# Mutations in a minibinder directed at GrpE

The target is the protein GrpE.

Target sequence: MPDEVEDEVAEAVEEEAEANPVEALEARVAELEKKLQYSAAEMVNVRQRARRERSEGMRYGGMSMALRMLPLVDSLEKALESSNGDESDALREGVRLTLEGAKAALKAEGVTQIEVDSTFDPTNMEAIATVPAPEGCEPGSVIEVVEVGYMYHDRVLRAARVIVAEGE

Starting binder sequence: MSRRERRRRIRRRKRAVLQNLDTAISTLEDIIALLSSSDDRRGALRQMNRLLRQVRRAKRQLRRS

Predicted structure:
């Protein structure tokens, strides 16, 4: 029982104090003061670590949501493509507005689309194929974006997959 | 193109749109469940709920057409 153990500890402390009272009490006070200082320092360290970990989690903690939102955007894009030409304008507009809202939510989380011009950049692009250079295109330039890439803040969330021009 | 071929194409497209909207709804429900466990994400949660309502509305309109 916790109360019985606490009583036994209190009695033992009183017996020690009676046997050697001033030195025993002074030693116990010094010991407790050191324990308090150590505990206070540990609480500061724990709080600082937790604060840092929370701040990092808030900055990059949305990456899991961002990754799950890419299939959402893909599904809405496919629905819009499937509705092309034959469905009511109101249905197509509803899907389009939802897709725009999903892209806005991604942007609010720090996700931006990788802009691809003619310059190939291997840090955020993957060349999946090459084709003979069309007229007016330089070798090694980007000809087509096959899959849109995304950045999450300063990290590559998904590389753009592109077709590049062959040398010659 | 015959009227039958046009009707079959429309039905296939309608089915494809419904399947993609169902996938979008399921994905949104999973994201909402993930976000609901955190008070820090209330803005994102409101946004996802709005998108879910929009997709559900589009699905209902398609089934009625």
């Amino acid at each position: 029982m916790p109360d019985e153990v606490e009583d036994e500890v209190a009695e033992a402390v009183e017996e020690e104090a009676e046997a050697n009272p001033v030195e025993a009490l002074e030693a116990r006070v010094a010991e407790l003061e050191k324990k308090l200082q150590y505990s206070a320092a540990e609480m500061v360290n724990v709080r600082q670590r937790a604060r840092r970990e929370r701040s990092e989690g808030m900055r990059y903690g949305g990456m899991s949501m961002a990754l799950r939102m890419l299939p959402l955007v893909d599904s809405l894009e496919k629905a819009l493509e499937s509705s092309n030409g034959d469905e009511s304008d109101a249905l197509r507009e509803g899907v389009r507005l939802t897709l725009e809202g999903a892209k806005a939510a991604l942007k609010a989380e720090g996700v931006t689309q990788i802009e691809v011009d003619s310059t190939f950049d291997p840090t955020n692009m993957e060349a999946i194929a090459t084709v003979p250079a069309p007229e007016g295109c330089e070798p090694g330039s980007v000809i087509e974006v096959v899959e849109v890439g995304y950045m999450y803040h300063d990290r590559v969330l998904r590389a753009a997959r592109v077709i590049v021009a062959e040398g010659e | 193109m015959s009227r039958r071929e046009r009707r079959r194409r429309i039905r296939r497209r309608k089915r494809a749109v419904l399947q993609n909207l169902d996938t979008a709804i399921s994905t949104l429900e999973d994201i909402i469940a993930l976000l609901s466990s955190s008070d820090d994400r209330r803005g994102a949660l409101r946004q996802m709920n709005r998108l879910l309502r929009q997709v559900r509305r589009a699905k209902r309109q398609l089934r009625r057409s």

All structures and outcomes described here are computational predictions, and none has been confirmed by experiment.

## Trial 1: Leu35Phe+Ala44Tyr+Leu51Asn

The starting design is the first reference, the design to be mutated and compared against. Its Leu35, in helix 1, rests on target Met65. In helix 2, Ala44 grazes target Met65 and Glu109, and Leu51 lies against target Thr98, Gly101 and Ala102. The binder bearing Leu35Phe+Ala44Tyr+Leu51Asn is predicted to underperform the reference and is discarded. It cannot be placed reliably on GrpE. Asparagine may suit the largely nonpolar patch poorly, or the two rings may crowd target Met65.

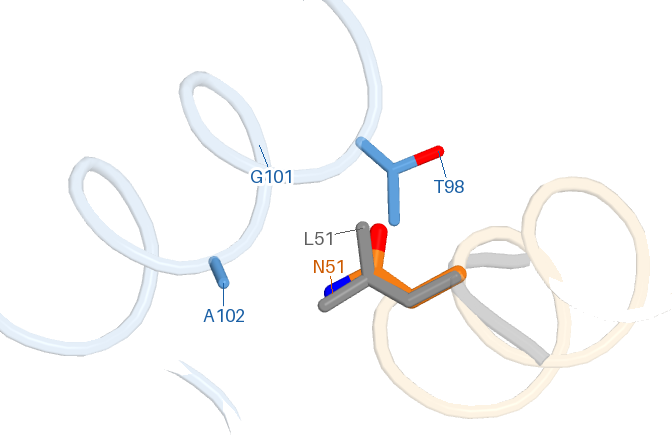
Leu51Asn beside target Thr98, Gly101 and Ala102, with the old side chain in gray, the new one in orange and target residues in blue. In every panel, a dashed line is a polar contact in that particular model; the description keeps to bonds found in a majority of the models.

## Trial 2: Arg9Glu+Leu35Met+Arg41Tyr

In binder helix 1, Arg9 has no lasting partner and Leu35 touches target Met65, while Arg41, in the loop, forms a salt bridge with target Glu109. With Arg9Glu+Leu35Met+Arg41Tyr, binding is expected to decrease relative to the reference, which is retained. The variant's binding mode is uncertain. Losing the loop's charge pair is a plausible cause, although the mutations cannot be separated.

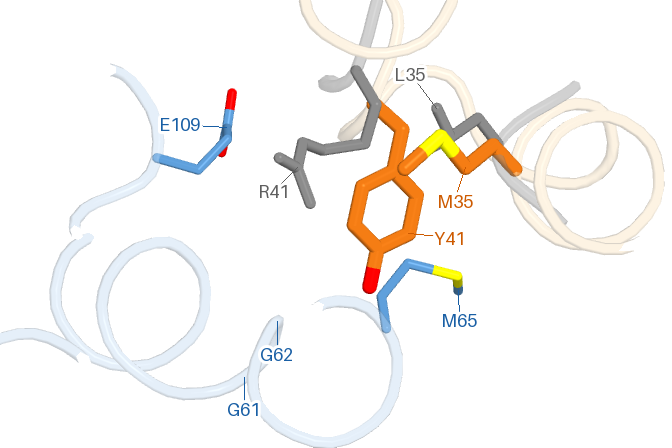
Arg41Tyr and Leu35Met with target Gly61, Gly62, Met65 and Glu109.

## Trial 3: Leu21Trp

Leu21, in binder helix 1, sits against target Ala79. The Leu21Trp change seems to hurt predicted binding and is dropped. No dependable arrangement of the complex emerges, perhaps because the indole ring needs more room than the helices leave between them.

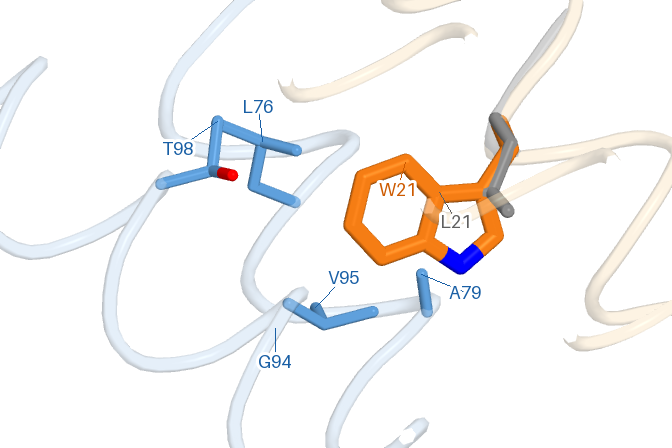
Leu21Trp, overlaid on the reference pose, with target Leu76, Ala79, Gly94, Val95 and Thr98.

## Trial 4: Arg6His+Arg41Val+Met48Trp

Binder Arg6, in helix 1, brushes target Asp86; Arg41 pairs with target Glu109; and Met48, in helix 2, meets target Met69. The binder bearing Arg6His+Arg41Val+Met48Trp is computed to underperform the reference and is set aside. Its contacts cannot be assigned with confidence. Valine cannot sustain the salt bridge and tryptophan is much bulkier than methionine, so either could contribute.

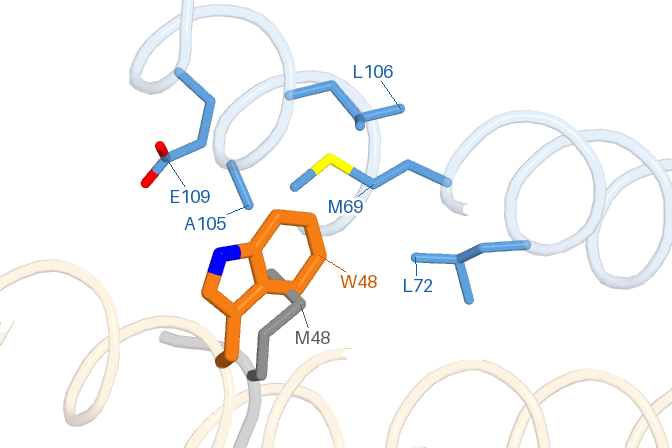
Met48Trp with target Met69, Leu72, Ala105, Leu106 and Glu109.

## Trial 5: Lys14His+Met48Leu

Lys14, in binder helix 1, only just reaches target Glu87, while Met48 leans on target Met69. Once Lys14His+Met48Leu is introduced, binding is expected to decrease, so the reference stands. The variant has no well-defined position on the target. Leucine may lack methionine's reach and flexibility, but an effect of the histidine cannot be excluded.

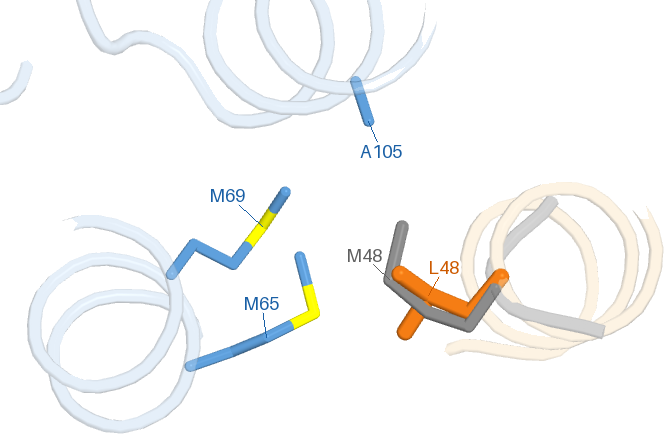
Met48Leu, overlaid on the reference pose, with target Met65, Met69 and Ala105.

## Trial 6: Leu28Arg

Leu28, in binder helix 1, makes a hydrophobic contact with target Leu72. The Leu28Arg change appears to weaken modelled binding and is not kept. The resulting complex is too uncertain to inspect, but burying a charge against a leucine would probably cost hydration without offering a partner in return.

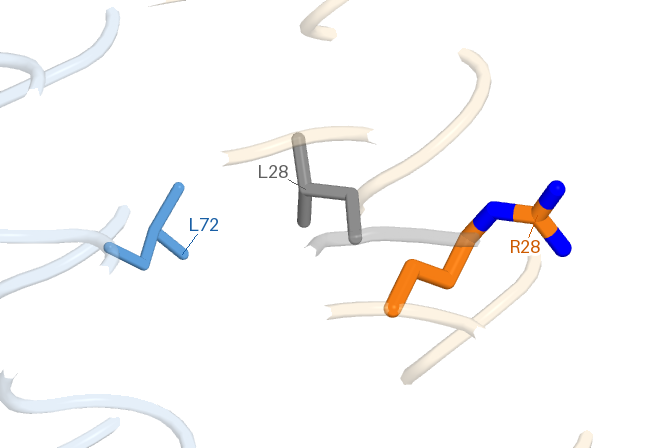
Leu28Arg, overlaid on the reference pose, with target Leu72.

## Trial 7: Val17Ile+Ile31Leu+Leu51Met

In binder helix 1, Val17 touches target Ser82 and Ser83, and Ile31 touches target Met65, Arg68 and Met69. In helix 2, Leu51 covers target Thr98, Gly101 and Ala102. The binder bearing Val17Ile+Ile31Leu+Leu51Met is predicted to outperform the reference by a wide margin and replaces it.

Ile17 keeps both serine contacts and also reaches target Glu87. Leu31 retains target Arg68 and Met69, and Met51 retains target Thr98 and Ala102. Elsewhere, binder Arg13 gains packing against target Asp86, binder Asn20 meets target Ser75, and binder Gln54 exchanges packing for a hydrogen bond with target Thr98. Isoleucine's extra carbon may seat helix 1 better against the target loop, though this trial alone cannot apportion the credit.

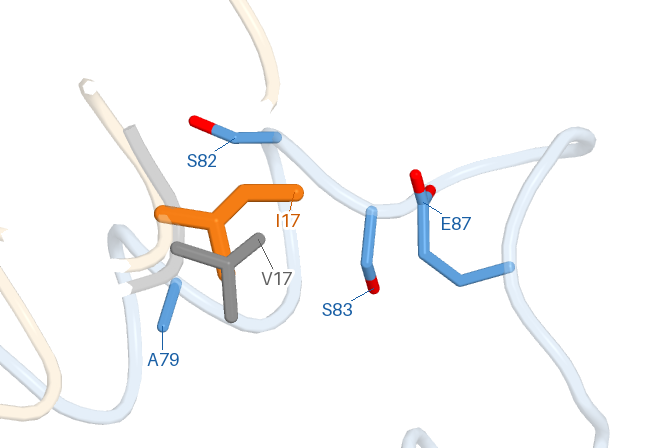
Val17Ile with target Ala79, Ser82, Ser83 and Glu87.

## Trial 8: Ala24Met+Gln61Val

Ala24, in binder helix 1, faces target Leu76. Gln61, in helix 2, touches target Ala90 and hydrogen-bonds to the backbone of target Leu91. With Ala24Met+Gln61Val, binding is expected to fall far below that of the reference, and the pair is rejected. No trustworthy binding geometry is found. Methionine may overfill a space suited to alanine, while valine's side chain cannot supply the hydrogen bond.

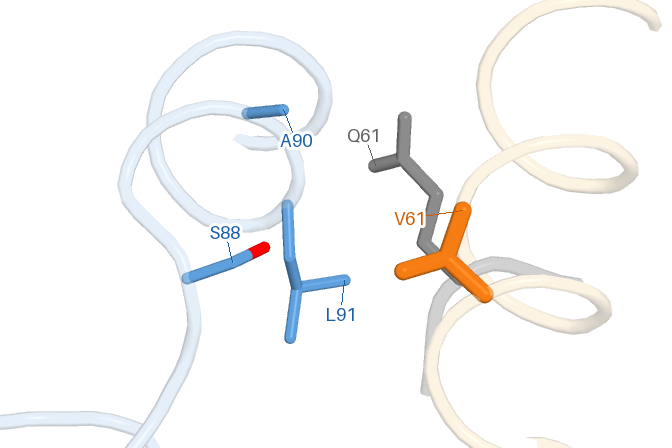
Gln61Val, overlaid on the reference pose, with target Ser88, Ala90 and Leu91.

## Trial 9: Ile17Val

Binder Ile17, which contacts target Ser82, Ser83 and Glu87, reverts to valine while Leu31 and Met51 remain. The Ile17Val change seems to hurt predicted binding severely, so isoleucine stays. The variant no longer docks convincingly. This reversal isolates position 17 as important in this background, probably because the longer side chain spans the gap to the target loop.

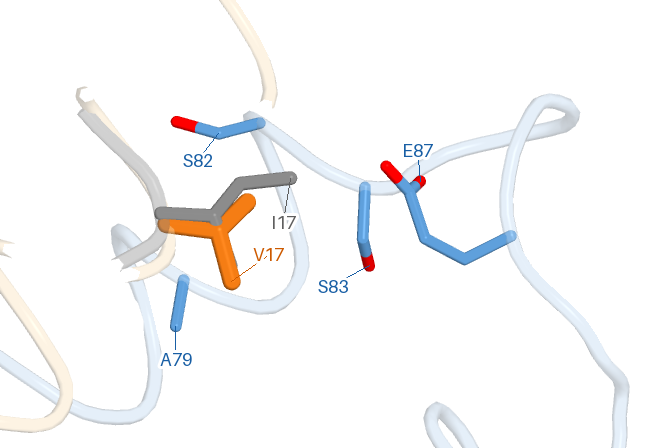
Ile17Val with target Ala79, Ser82, Ser83 and Glu87.

## Trial 10: Asn20Gln+Leu34Asp

Both positions lie in binder helix 1, where Asn20 contacts target Ser75, Lys78 and Ala79, and Leu34 skims target Arg68. The binder bearing Asn20Gln+Leu34Asp is predicted to outperform the reference, and both mutations are carried forward. Gln20 keeps the same neighbours and adds a hydrogen bond to target Ser75, while Asp34 forms a salt bridge with target Arg68. Either polar interaction, or both, could explain the gain.

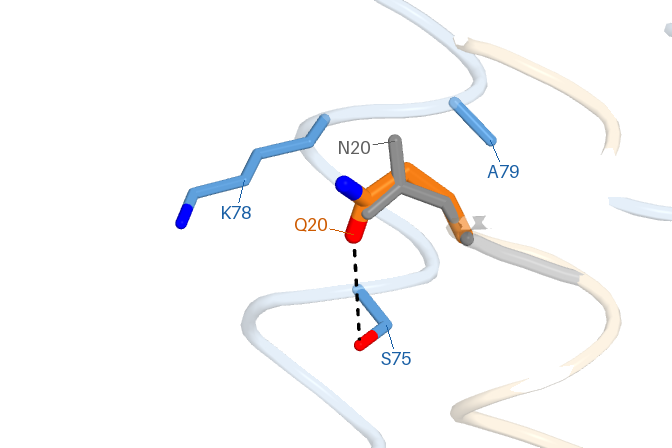
Asn20Gln with target Ser75, Lys78 and Ala79.

## Trial 11: Ala44Leu+Gln61Met

In helix 2 of the reference, Ala44 has no persistent contact, and Gln61 touches target Ala90 while hydrogen-bonding to the backbone of target Leu91. Once Ala44Leu+Gln61Met is introduced, binding is expected to increase, making this variant the reference. Leu44 reaches target Met65, Met61 lies against target Ala90 and Leu91, and binder Met51 picks up target Gly101. Added nonpolar contact toward both ends of the helix apparently outweighs the lost hydrogen bond.

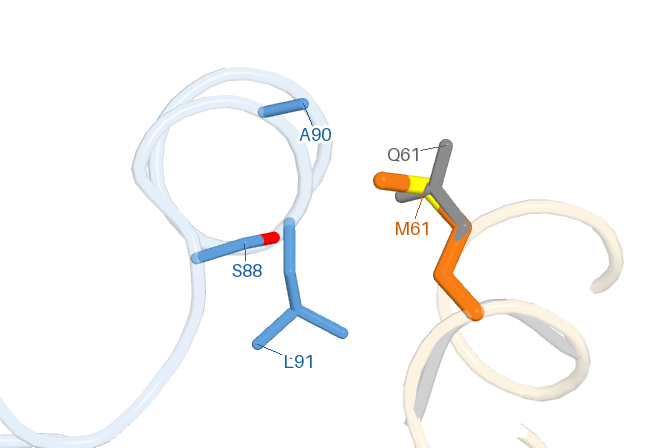
Gln61Met with target Ser88, Ala90 and Leu91.

## Trial 12: Ile17Glu+Ala58Val

Binder Ile17 rests on target Ser82, Ser83 and Glu87, while Ala58, in helix 2, makes marginal contact with target Leu91 and Val95. The Ile17Glu+Ala58Val change seems to hurt modelled binding and is discarded. Glu17 still touches the serines but brings its negative charge close to target Glu87, and Val58 presses against target Leu91 and Gly94. Repulsion is a likely cause, although valine may share responsibility.

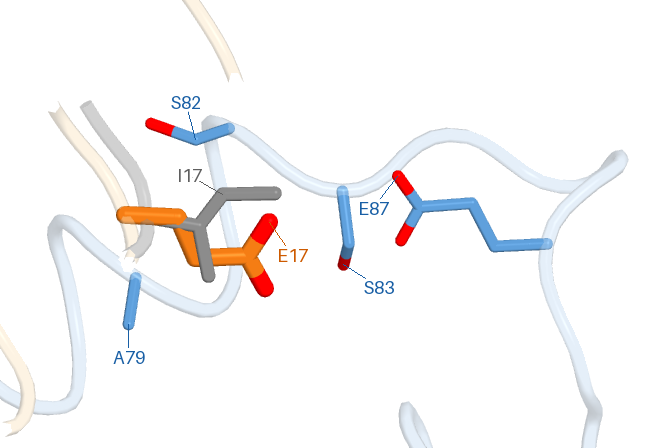
Ile17Glu with target Ala79, Ser82, Ser83 and Glu87.

## Trial 13: Met51Tyr

Met51, in binder helix 2, lies across target Thr98, Gly101 and Ala102. The binder bearing Met51Tyr is predicted to underperform the reference greatly, so methionine is retained. Tyr51 touches the same residues and even adds a hydrogen bond to the backbone of target Gly101, so the contacts do not explain the loss. A rigid ring may simply fit this surface less well than a flexible chain.

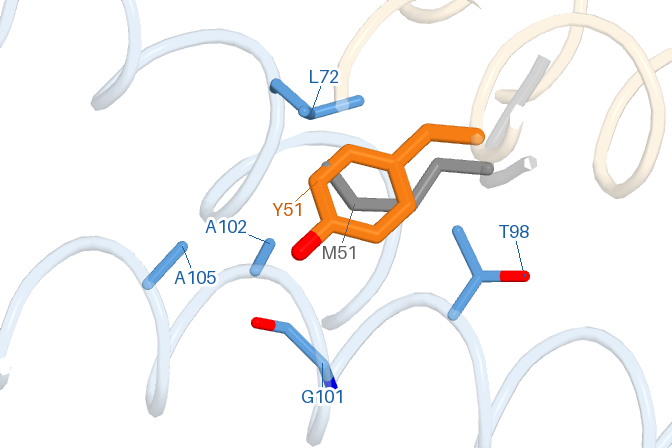
Met51Tyr with target Leu72, Thr98, Gly101, Ala102 and Ala105.

## Trial 14: Ile10Arg

Ile10, in binder helix 1, touches target Asp86 in the starting design but has no consistent partner in the reference. With Ile10Arg, binding is expected to increase, and the variant becomes the reference. Arg10 makes only glancing contact with target Asp86. Attraction to the acidic target loop is therefore a more plausible explanation than packing, although no new salt bridge is seen.

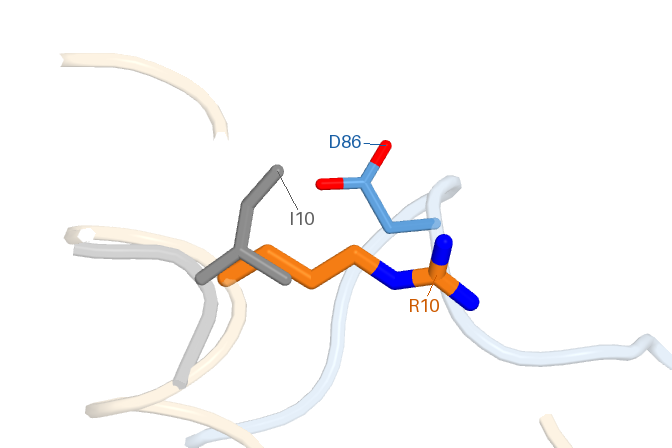
Ile10Arg with target Asp86.

## Trial 15: Leu28Arg+Leu31Trp

In binder helix 1, Leu28 meets target Leu72, and Leu31 meets target Arg68 and Met69. The Leu28Arg+Leu31Trp change appears to damage predicted binding heavily and is rejected. The variant's placement on GrpE is unresolved. Leu28Arg is already unfavourable alone in trial 6, so a buried charge probably contributes, while the role of tryptophan remains unknown.

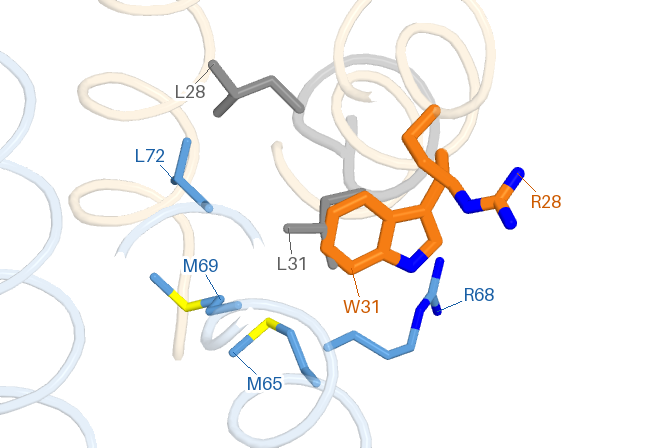
Leu31Trp and Leu28Arg, overlaid on the reference pose, with target Met65, Arg68, Met69 and Leu72.

## Trial 16: Arg41Tyr+Met48Trp

Arg41, in the binder loop, pairs with target Glu109, and Met48, in helix 2, contacts target Met69. The binder bearing Arg41Tyr+Met48Trp is computed to fall far short of the reference and is dropped. Tyr41 finds no stable partner, Trp48 still touches target Met69, and binder Arg13 gains packing against target Asp86. The lost salt bridge could account for this, consistent with trials 2 and 4, but Arg41 is never replaced alone and tryptophan's bulk may also matter.

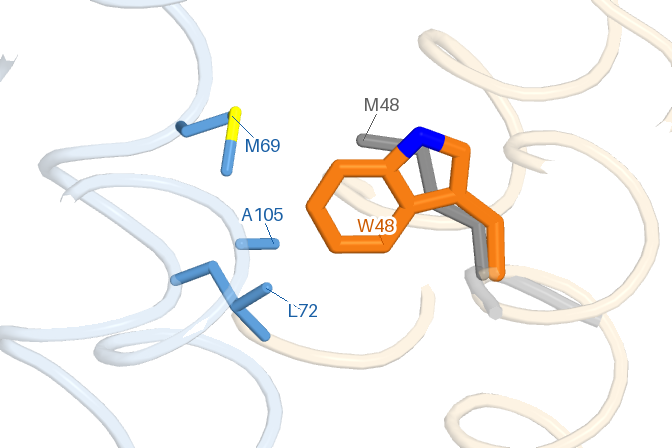
Met48Trp with target Met69, Leu72 and Ala105.

## Trial 17: Thr23Arg

Thr23, in binder helix 1, sits against target Ser75. With Thr23Arg, binding is expected to stay roughly level with the reference, which is kept. Arg23 only grazes that serine, suggesting a peripheral position from which a long side chain can turn toward solvent.

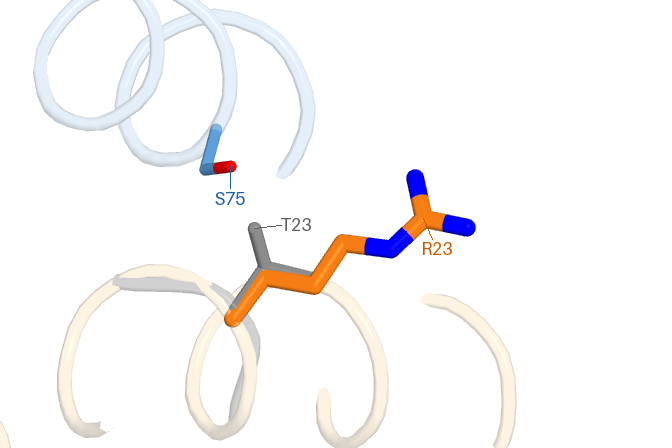
Thr23Arg with target Ser75.

## The resulting design and what the predictions favor

The best design is that of trial 14, which carries Ile10Arg+Val17Ile+Asn20Gln+Ile31Leu+Leu34Asp+Ala44Leu+Leu51Met+Gln61Met. It is predicted to bind far better than the starting design, and its interface is modelled with confidence.

Final binder sequence: MSRRERRRRRRRRKRAILQQLDTAISTLEDLIADLSSSDDRRGLLRQMNRMLRQVRRAKRMLRRS

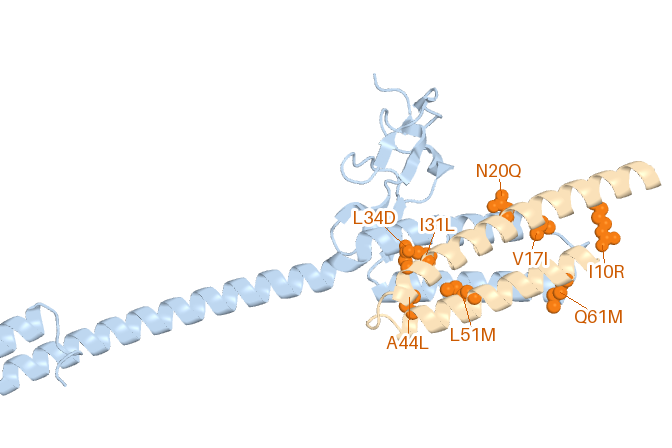
The whole final complex, with the target in pale blue, the binder in pale orange and side chains that differ from the start as orange spheres.

Against GrpE, the predictions favor a nonpolar face of aliphatic and methionine side chains across both binder helices. The clearest preference is for isoleucine at binder position 17, against target Ser82, Ser83 and Glu87. Helix 1 continues with Ala24 on target Leu76, Thr27 and Leu28 on target Leu72, Leu31 on target Met69 and Leu35 on target Met65. Helix 2 sets Leu44 and Met48 against those same methionines, Met51 and Val55 against target Thr98, and Met61 and Leu62 against target Leu91.

Around this face, the favored designs complement the target's charges, with binder Arg10 and Arg13 near target Asp86, Asp34 opposite target Arg68, and Arg41 opposite target Glu109. Binder Gln54 hydrogen-bonds to target Thr98, and Gln20 lies against target Ser75, although its hydrogen bond is absent from the final model. Many of these preferences rest on combined mutations or on modelled contacts alone.

Single mutations argue against valine at binder position 17, arginine at 28, tryptophan at 21 and tyrosine at 51. With less certainty, the predictions also disfavor a negative charge at 17, a larger residue at 24, asparagine at 51, and the replacement of Arg41 or Met48.